Student: The target is a DUF86 domain-containing protein from Dyadobacter.

Target sequence: MKNNLGDPERLAHILEAIENIEMFLQNMDFAEFEISKLHLSATERQLEIIGEATASISSDTKLKFPEIEWQPIKRFRNIIAHEYFGVSTQILWGVVRKELPTLKLQIQNAIDHLNR

Starting binder: MSPEARDALEDVLAFARLMHRYSGRSPADVLRALAEGSRRVAEDDGSPEYDEAADYLTRMADEVERRQ

Predicted structure:
């Protein structure tokens, strides 16, 4: 079991992935997103990165920030990795538009606390 | 149920909540689609825990339809 020495870097990776998604989808609506294989693929990859980094964060850090939904984030990555479940464009859009903004603030807060 | 089957079911149920919330499909349709996907994983990967998950998902879909 790792202690929390690497957790600030893992949190930074999560933040970067969220920011990448925001940049990819800047000024894009759902209709444009739905038909763009490039943006769909790029977004899925960033969501996988988020889940992978989340899985590596120490239990100590997860206990400090219980408002962050650590398990659901990890579980979504597991689903994306299995091609038979068909993560739809609507689900991807919903996650990035409705879930990630809150997660971003929570991750930034965690980074700020760990750097004090 | 084995820890592997429980884990598989929890993964799929977490995704079912997202599908229900964002896809506009009925809860029963979501659960049945996920049961089918789980059976495909079990078959292709040799992962019987996903067949057990599929059985639970099918029963849940049946229950949801009875309430509608």
């Amino acid at each position: 079991m790792k202690n929390n020495l690497g957790d600030p870097e893992r949190l930074a990776h999560i933040l970067e992935a969220i920011e990448n998604i925001e940049m990819f989808l800047q000024n894009m609506d759902f209709a444009e997103f739905e038909i763009s294989k490039l943006h769909l693929s790029a977004t899925e990859r960033q969501l996988e990165i988020i889940g992978e980094a989340t899985a590596s964060i120490s239990s100590d850090t997860k206990l400090k920030f219980p408002e962050i939904e650590w398990q659901p984030i990890k579980r979504f990555r597991n689903i994306i990795a299995h091609e038979y479940f068909g993560v739809s464009t609507q689900i991807l859009w919903g996650v990035v538009r409705k879930e990630l903004p809150t997660l971003k603030l929570q991750i930034q807060n965690a980074i700020d606390h760990l750097n004090r | 149920m084995s820890p592997e089957a429980r884990d598989a079911l929890e993964d799929v149920l977490a995704f079912a909540r997202l599908m229900h919330r964002y896809s506009g499909r009925s809860p029963a349709d979501v659960l049945r689609a996920l049961a089918e996907g789980s059976r495909r994983v079990a078959e292709d990967d040799g992962s019987p825990e996903y067949d057990e998950a599929a059985d639970y998902l099918t029963r849940m879909a049946d229950e949801v339809e009875r309430r509608q």

Tutor: All structures and effects on binding here are a prediction model's presumably reasonable guesses, not measurements.

Student: Take the starting binder as the template, our best design so far. Which is predicted to bind more strongly, the template or a variant with F15T, L18M, M19R and Y22Q?

Tutor: The template. In the binder's first helix, F15 lies against target F76, I79, F85, V87 and I91, L18 meets target F76 and V95, and M19 meets target I91. Binder Y22 covers target I91, G94 and K98 and hydrogen-bonds to E99. The variant has no reliable pose, but making this face more polar probably suits such a greasy patch poorly.

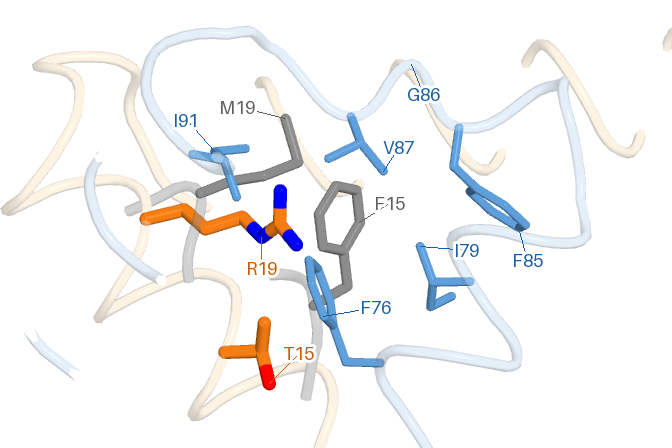
F15T and M19R overlaid on the template's pose near target F76, I79, F85 and I91, with old side chains gray, new ones orange and target residues blue. Dashes in these pictures mark polar contacts in a single prediction; only those that persist from model to model count as bonds in the text.

Student: Is predicted binding preserved, improved or reduced following F15L, L18R and Y22R?

Tutor: Reduced, and the model cannot place the binder with confidence. Leucine keeps binder position 15 hydrophobic but offers less surface than a ring, while arginine at 18 brings a charge toward target F76 and V95. Either could hurt, as could losing the tyrosine.

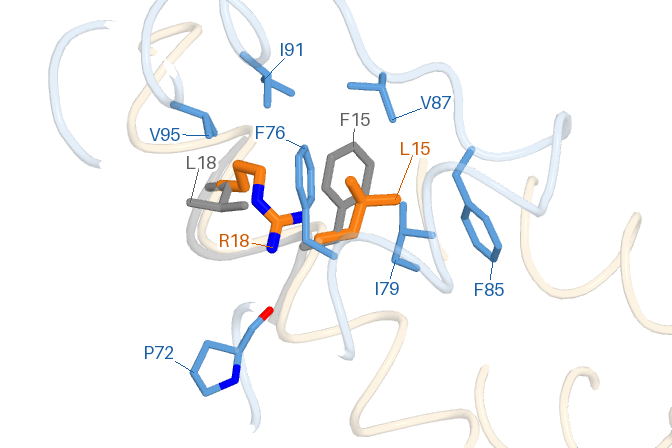
F15L and L18R overlaid on the template's pose near target F76, I79, F85 and V95.

Student: Do F15L, H20L and Y22R impair predicted binding?

Tutor: Yes, and again the pose is uncertain. Binder H20 has no consistent contact with the target, so suspicion falls on the lost rings at 15 and 22. Sparing binder L18 is not enough to rescue that pair of changes here.

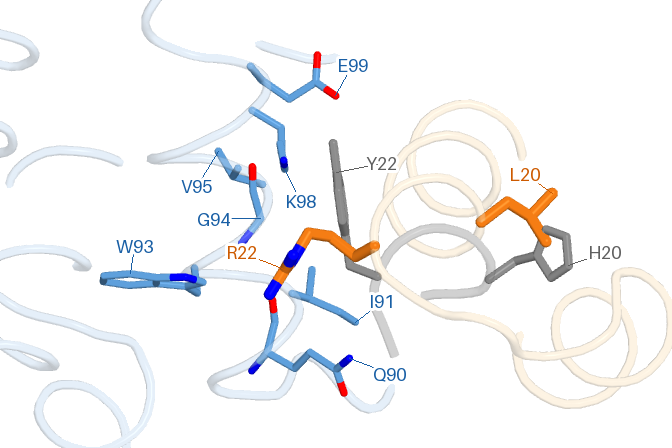
Y22R and H20L near target I91, G94, K98 and E99.

Student: Tell me if M19F, Y22R, R40L and D44E are expected to compromise binding.

Tutor: They are, and no dependable pose emerges. Besides altering the contacts with target I91, this variant reaches the binder's second helix, where R40 and D44 lie against target Y84 and D44 hydrogen-bonds to it. Y22R recurs among the weaker predictions, but always in company, so its share is unclear.

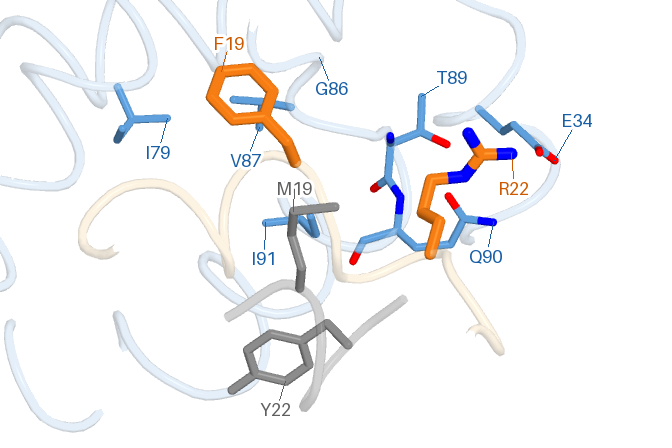
Y22R and M19F overlaid on the template's pose near target V87, Q90 and I91.

Student: Tell me whether F15Y, G37A, S47L and M60R leave predicted binding better or worse than the template's.

Tutor: Better, so this becomes the template. Binder Y15 keeps a ring against target F76, I79, V87 and I91, though it gives up F85. Binder A37 now rests on that F85, which the glycine only grazed, and alanine also tends to stabilize helices. Binder L47, in a loop, brushes target H82, while R60 makes no lasting contact. The gain may come from fuller packing, but no single change can take the credit.

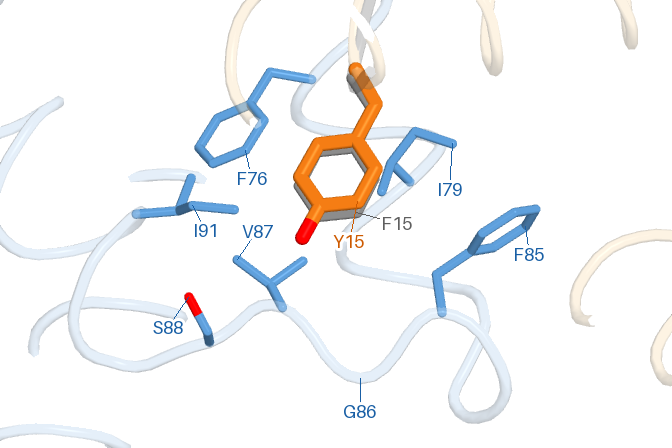
F15Y among target F76, I79, F85, V87 and I91.

Student: Rank D11L, L18F, M19V and D44M against the new template.

Tutor: The template is predicted to bind far more strongly. Binder D11 forms a salt bridge with target R75 and a hydrogen bond with N78, and leucine can make neither. Methionine at 44 likewise gives up the hydrogen bond to target Y84, and the hydrophobic side chains at 18 and 19 change shape. With no trustworthy pose, these remain candidate causes.

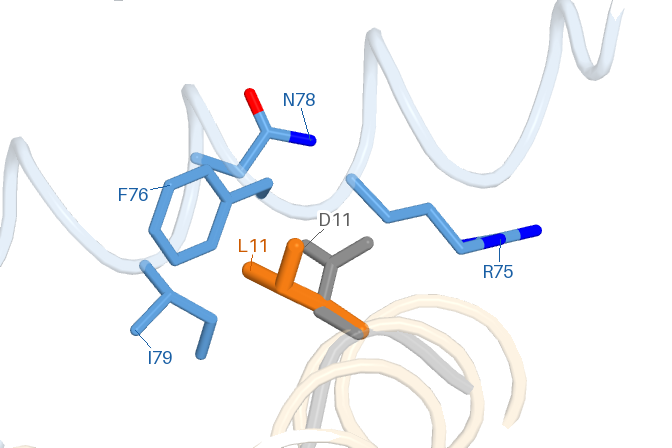
D11L overlaid on the template's pose near target R75, N78 and I79.

Student: What happens to predicted binding with E10G, M19K, V64T and Q68E?

Tutor: It is greatly reduced, with no settled pose. Binder E10 lies against target R75, and glycine removes that side chain. Lysine at 19 puts a charge where methionine meets the hydrophobic target I91. Binder positions 64 and 68 have no regular contact, so the first two changes are the more obvious suspects.

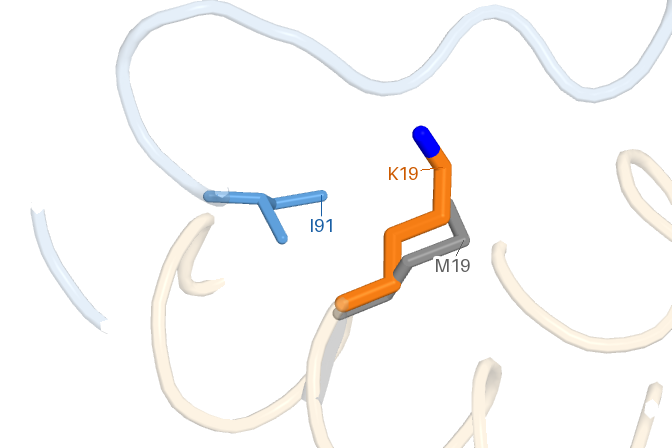
M19K beside target I91.

Student: Does the model expect D11Q, A14Q and Y50T to impair binding?

Tutor: Yes, severely, and it finds no convincing pose. Glutamine at binder position 11 cannot form the salt bridge to target R75, and at 14 it may crowd the spot where alanine meets that arginine. Binder Y50, in the third helix, hydrogen-bonds to target H82 and lies against H82 and F85, a reach threonine probably lacks.

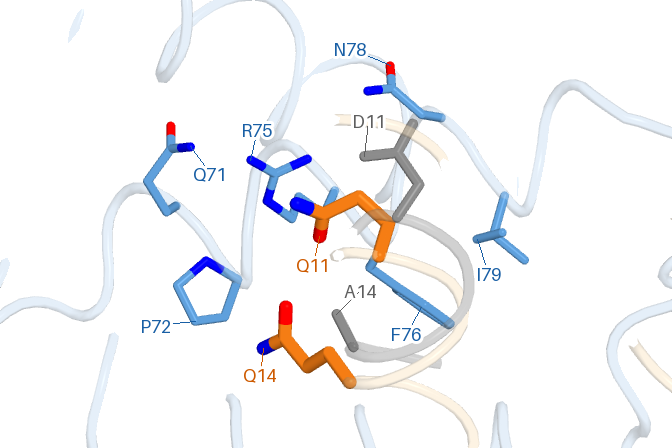
D11Q and A14Q overlaid on the template's pose near target P72, R75 and N78.

Student: Tell me if D11S alone compromises predicted binding.

Tutor: It does, and the pose becomes unreliable. This isolates binder position 11. Serine can hydrogen-bond, but it is shorter than aspartate and neutral, so I infer that this binding mode relies on a carboxylate placed to meet target R75 and N78.

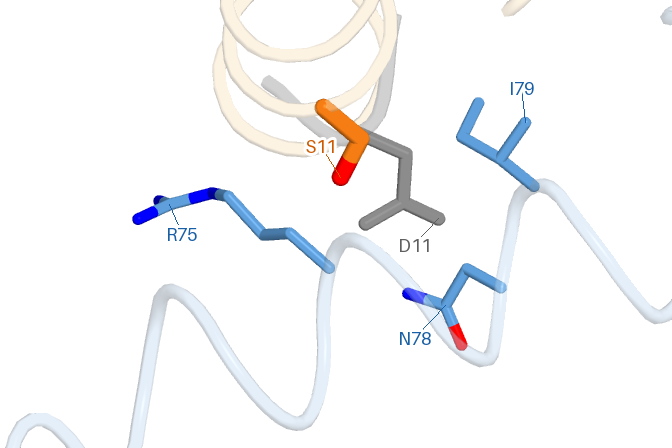
D11S near target R75, N78 and I79.

Student: Do D11Y, Y15R, L18V and R40W leave predicted binding better or worse?

Tutor: Neither; it looks about equal, and the template stays. The binder adopts a different pose, however. Its Y11 hydrogen-bonds to target S36 and H39, and its R15 to target H39 and the backbone of F24 and Q26. Binder V18 meets target Q26, and W40 meets target A42 and R45. All have left their old partners, so the tie does not show that the original site tolerates these changes.

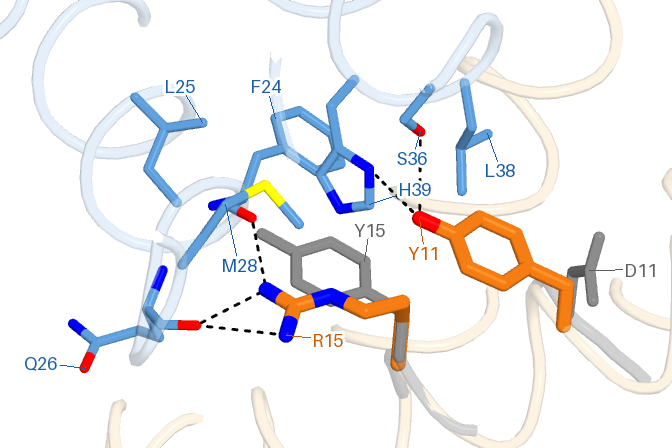
Y15R and D11Y near target F24, Q26, S36 and H39, with the old binder overlaid on the variant's pose.

Student: Which is predicted to bind more strongly, the L34I variant or the template?

Tutor: The template. Binder L34, in the second helix, presses against target F85. Isoleucine is the same size but branches closer to the backbone, which may spoil that fit or strain the helix. The variant's pose is too uncertain to say which, but hydrophobicity alone seems insufficient here.

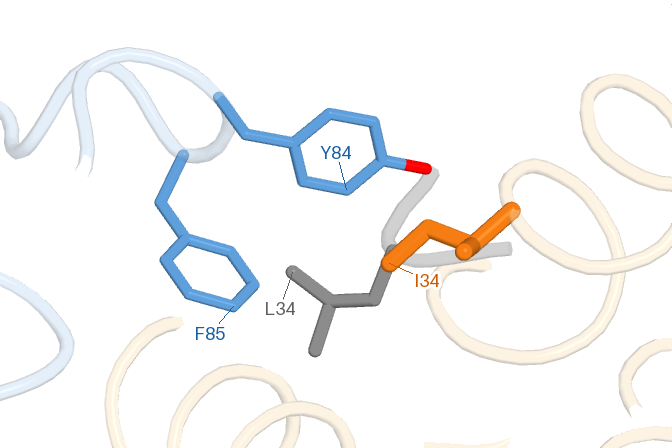
L34I near target Y84 and F85.

Student: Is modelled binding preserved, improved or reduced after R21H, Y22T, R40W and Y50S?

Tutor: Sharply reduced, without a credible pose. Binder R21 forms a salt bridge with target E99, which the shorter, mostly neutral histidine is unlikely to keep. Binder Y22 also bonds to that glutamate, so both partners are altered at once. Removing the rings at 22 and 50 probably costs packing too, and the effect of tryptophan beside target Y84 cannot be separated out.

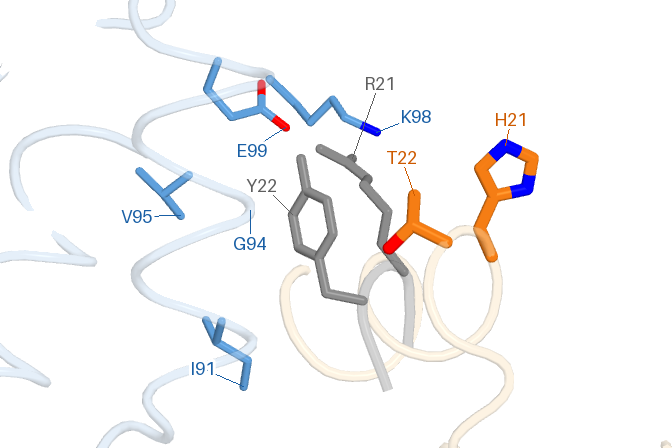
Y22T and R21H overlaid on the template's pose near target I91, G94, K98 and E99.

Student: Does A14V impair predicted binding?

Tutor: No, it improves it, and the variant becomes the template. Alanine at binder position 14 touches only target R75, whereas valine also reaches P72 and F76. Binder Y15 loses its contact with target F76, yet the trade is favorable. A little more hydrophobic bulk apparently fills space that alanine leaves open.

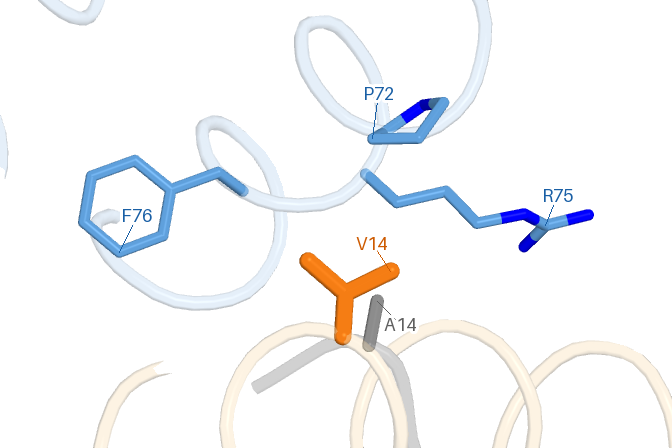
A14V beside target P72, R75 and F76.

Student: Tell me if D11E, V14W, Y15S and A37D compromise binding in the model.

Tutor: Yes, heavily, and no firm pose remains. Glutamate keeps the charge at binder position 11 but changes its reach. Tryptophan may be too large for valine's niche. Serine removes the ring that lies on target I79, V87 and I91 and hydrogen-bonds to the backbone of S88, while aspartate at 37 sets a charge against target F85. Any of these could contribute.

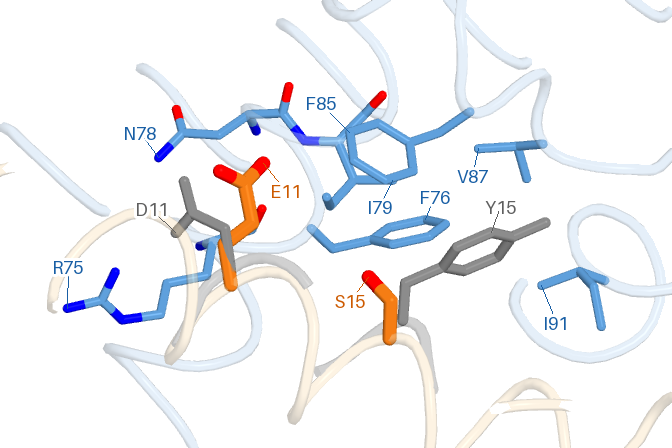
Y15S and D11E overlaid on the template's pose near target R75, N78, I79 and I91.

Student: Is S23N predicted to bind better or worse than the template?

Tutor: Worse. Binder S23 only skims target Q90. Asparagine hydrogen-bonds to target S88 and touches I91, and binder L18 gains contact with that isoleucine as well. These contacts don't explain the decline, and they show that an added hydrogen bond need not improve a prediction.

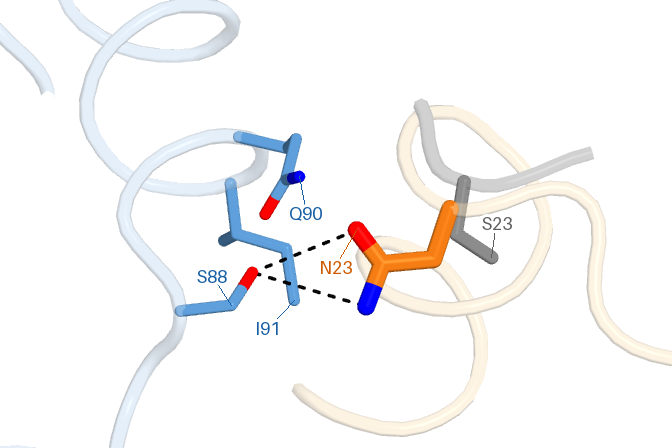
S23N near target S88, Q90 and I91.

Student: Rank D45H against the template.

Tutor: The variant is predicted to be stronger and is our new template. Binder D45, in the second helix, hardly reaches target Y84, whereas histidine packs against it. Binder L47 and Y50 also settle onto that tyrosine as D44 leaves it, and binder L18 picks up target I91. The target's aromatic ring probably suits these neighbors better than carboxylates.

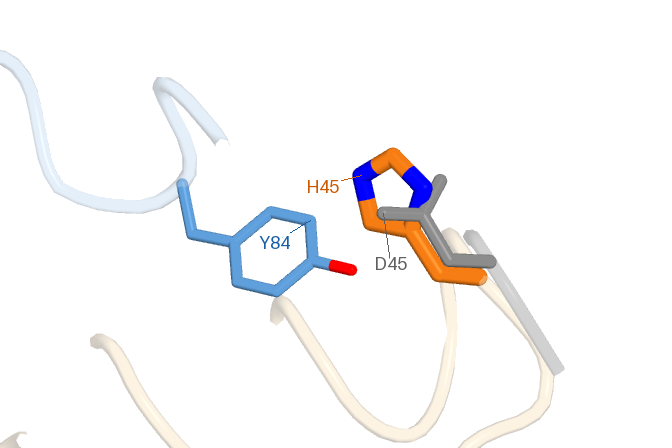
D45H beside target Y84.

Student: Do E10G, S26T and P27A preserve, improve or reduce predicted binding?

Tutor: They improve it, and all are carried forward. Binder G10 retains only a glancing contact with target R75, and neither 26, in a loop, nor 27, starting the second helix, contacts the target steadily before or after. The contacts don't account for the gain. Still, E10G is tolerated here, which shifts suspicion toward M19K in the earlier variant containing both.

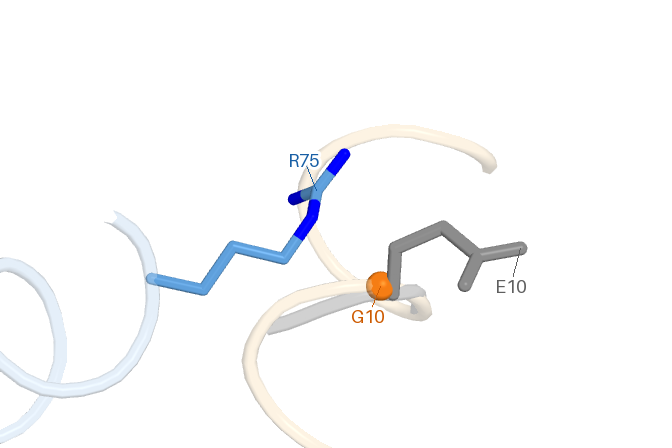
E10G beside target R75.

Student: Are M19K, A28S and D44N expected to impair binding?

Tutor: Yes, greatly, leaving no well-defined pose. Binder A28 and D44 have no stable target contact in this template, while M19 lies against target I91. Both variants with M19K fare far worse in the predictions, suggesting that a charge is unwelcome there, though neither isolates it.

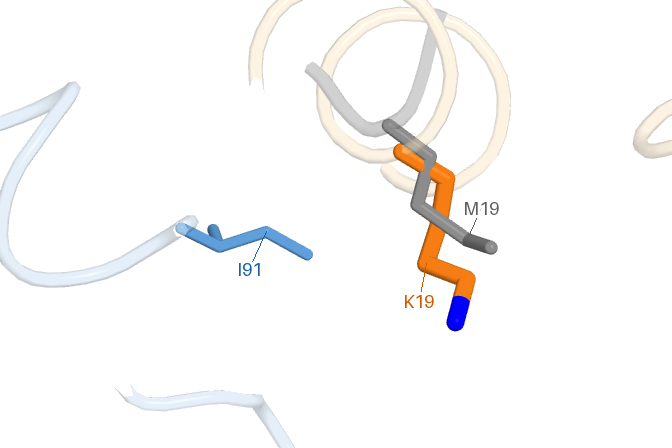
M19K next to target I91.

Student: Which design is best overall?

Tutor: The current template, carrying E10G, A14V, F15Y, S26T, P27A, G37A, D45H, S47L and M60R. It is predicted to bind far better than the starting binder, with a confidently modelled interface.

Final binder: MSPEARDALGDVLVYARLMHRYSGRTAADVLRALAEASRRVAEDHGLPEYDEAADYLTRRADEVERRQ

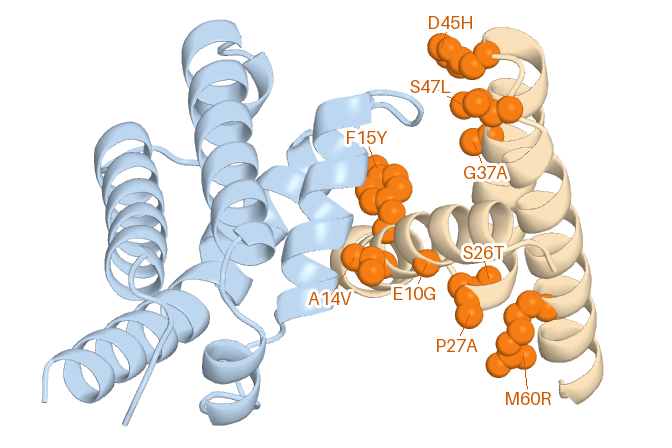
The whole final complex, with the target pale blue, the binder pale orange and side chains that differ from the start as orange spheres.

Student: What does this target want from a binder?

Tutor: The predictions favor a hydrophobic center with polar anchors at its edges. On the binder's first helix, that means an aromatic ring at 15 against target I79, F85, V87 and I91, with L18 and M19 beside it and valine at 14 against target P72 and R75. At one end, binder D11 meets target R75 and N78. At the other, binder R21 and Y22 meet target E99. The final model adds salt bridges from binder D7 to target R75 and from binder R17 to target E69, though neither position is varied.

The target's loop residues Y84 and F85 appear to prefer close-fitting nonpolar or ring-bearing neighbors. Binder V12, L34 and A37 cover F85, binder H45 and L47 cover Y84, and binder V41 and Y50 touch both.

Single changes give the clearest guidance: the predictions favor valine over alanine at binder position 14 and histidine over aspartate at 45, and they disfavor D11S, S23N and L34I. More tentatively, from combined changes, they argue against putting charges on the hydrophobic face, especially at 19, or removing the binder's rings at 15, 22 and 50.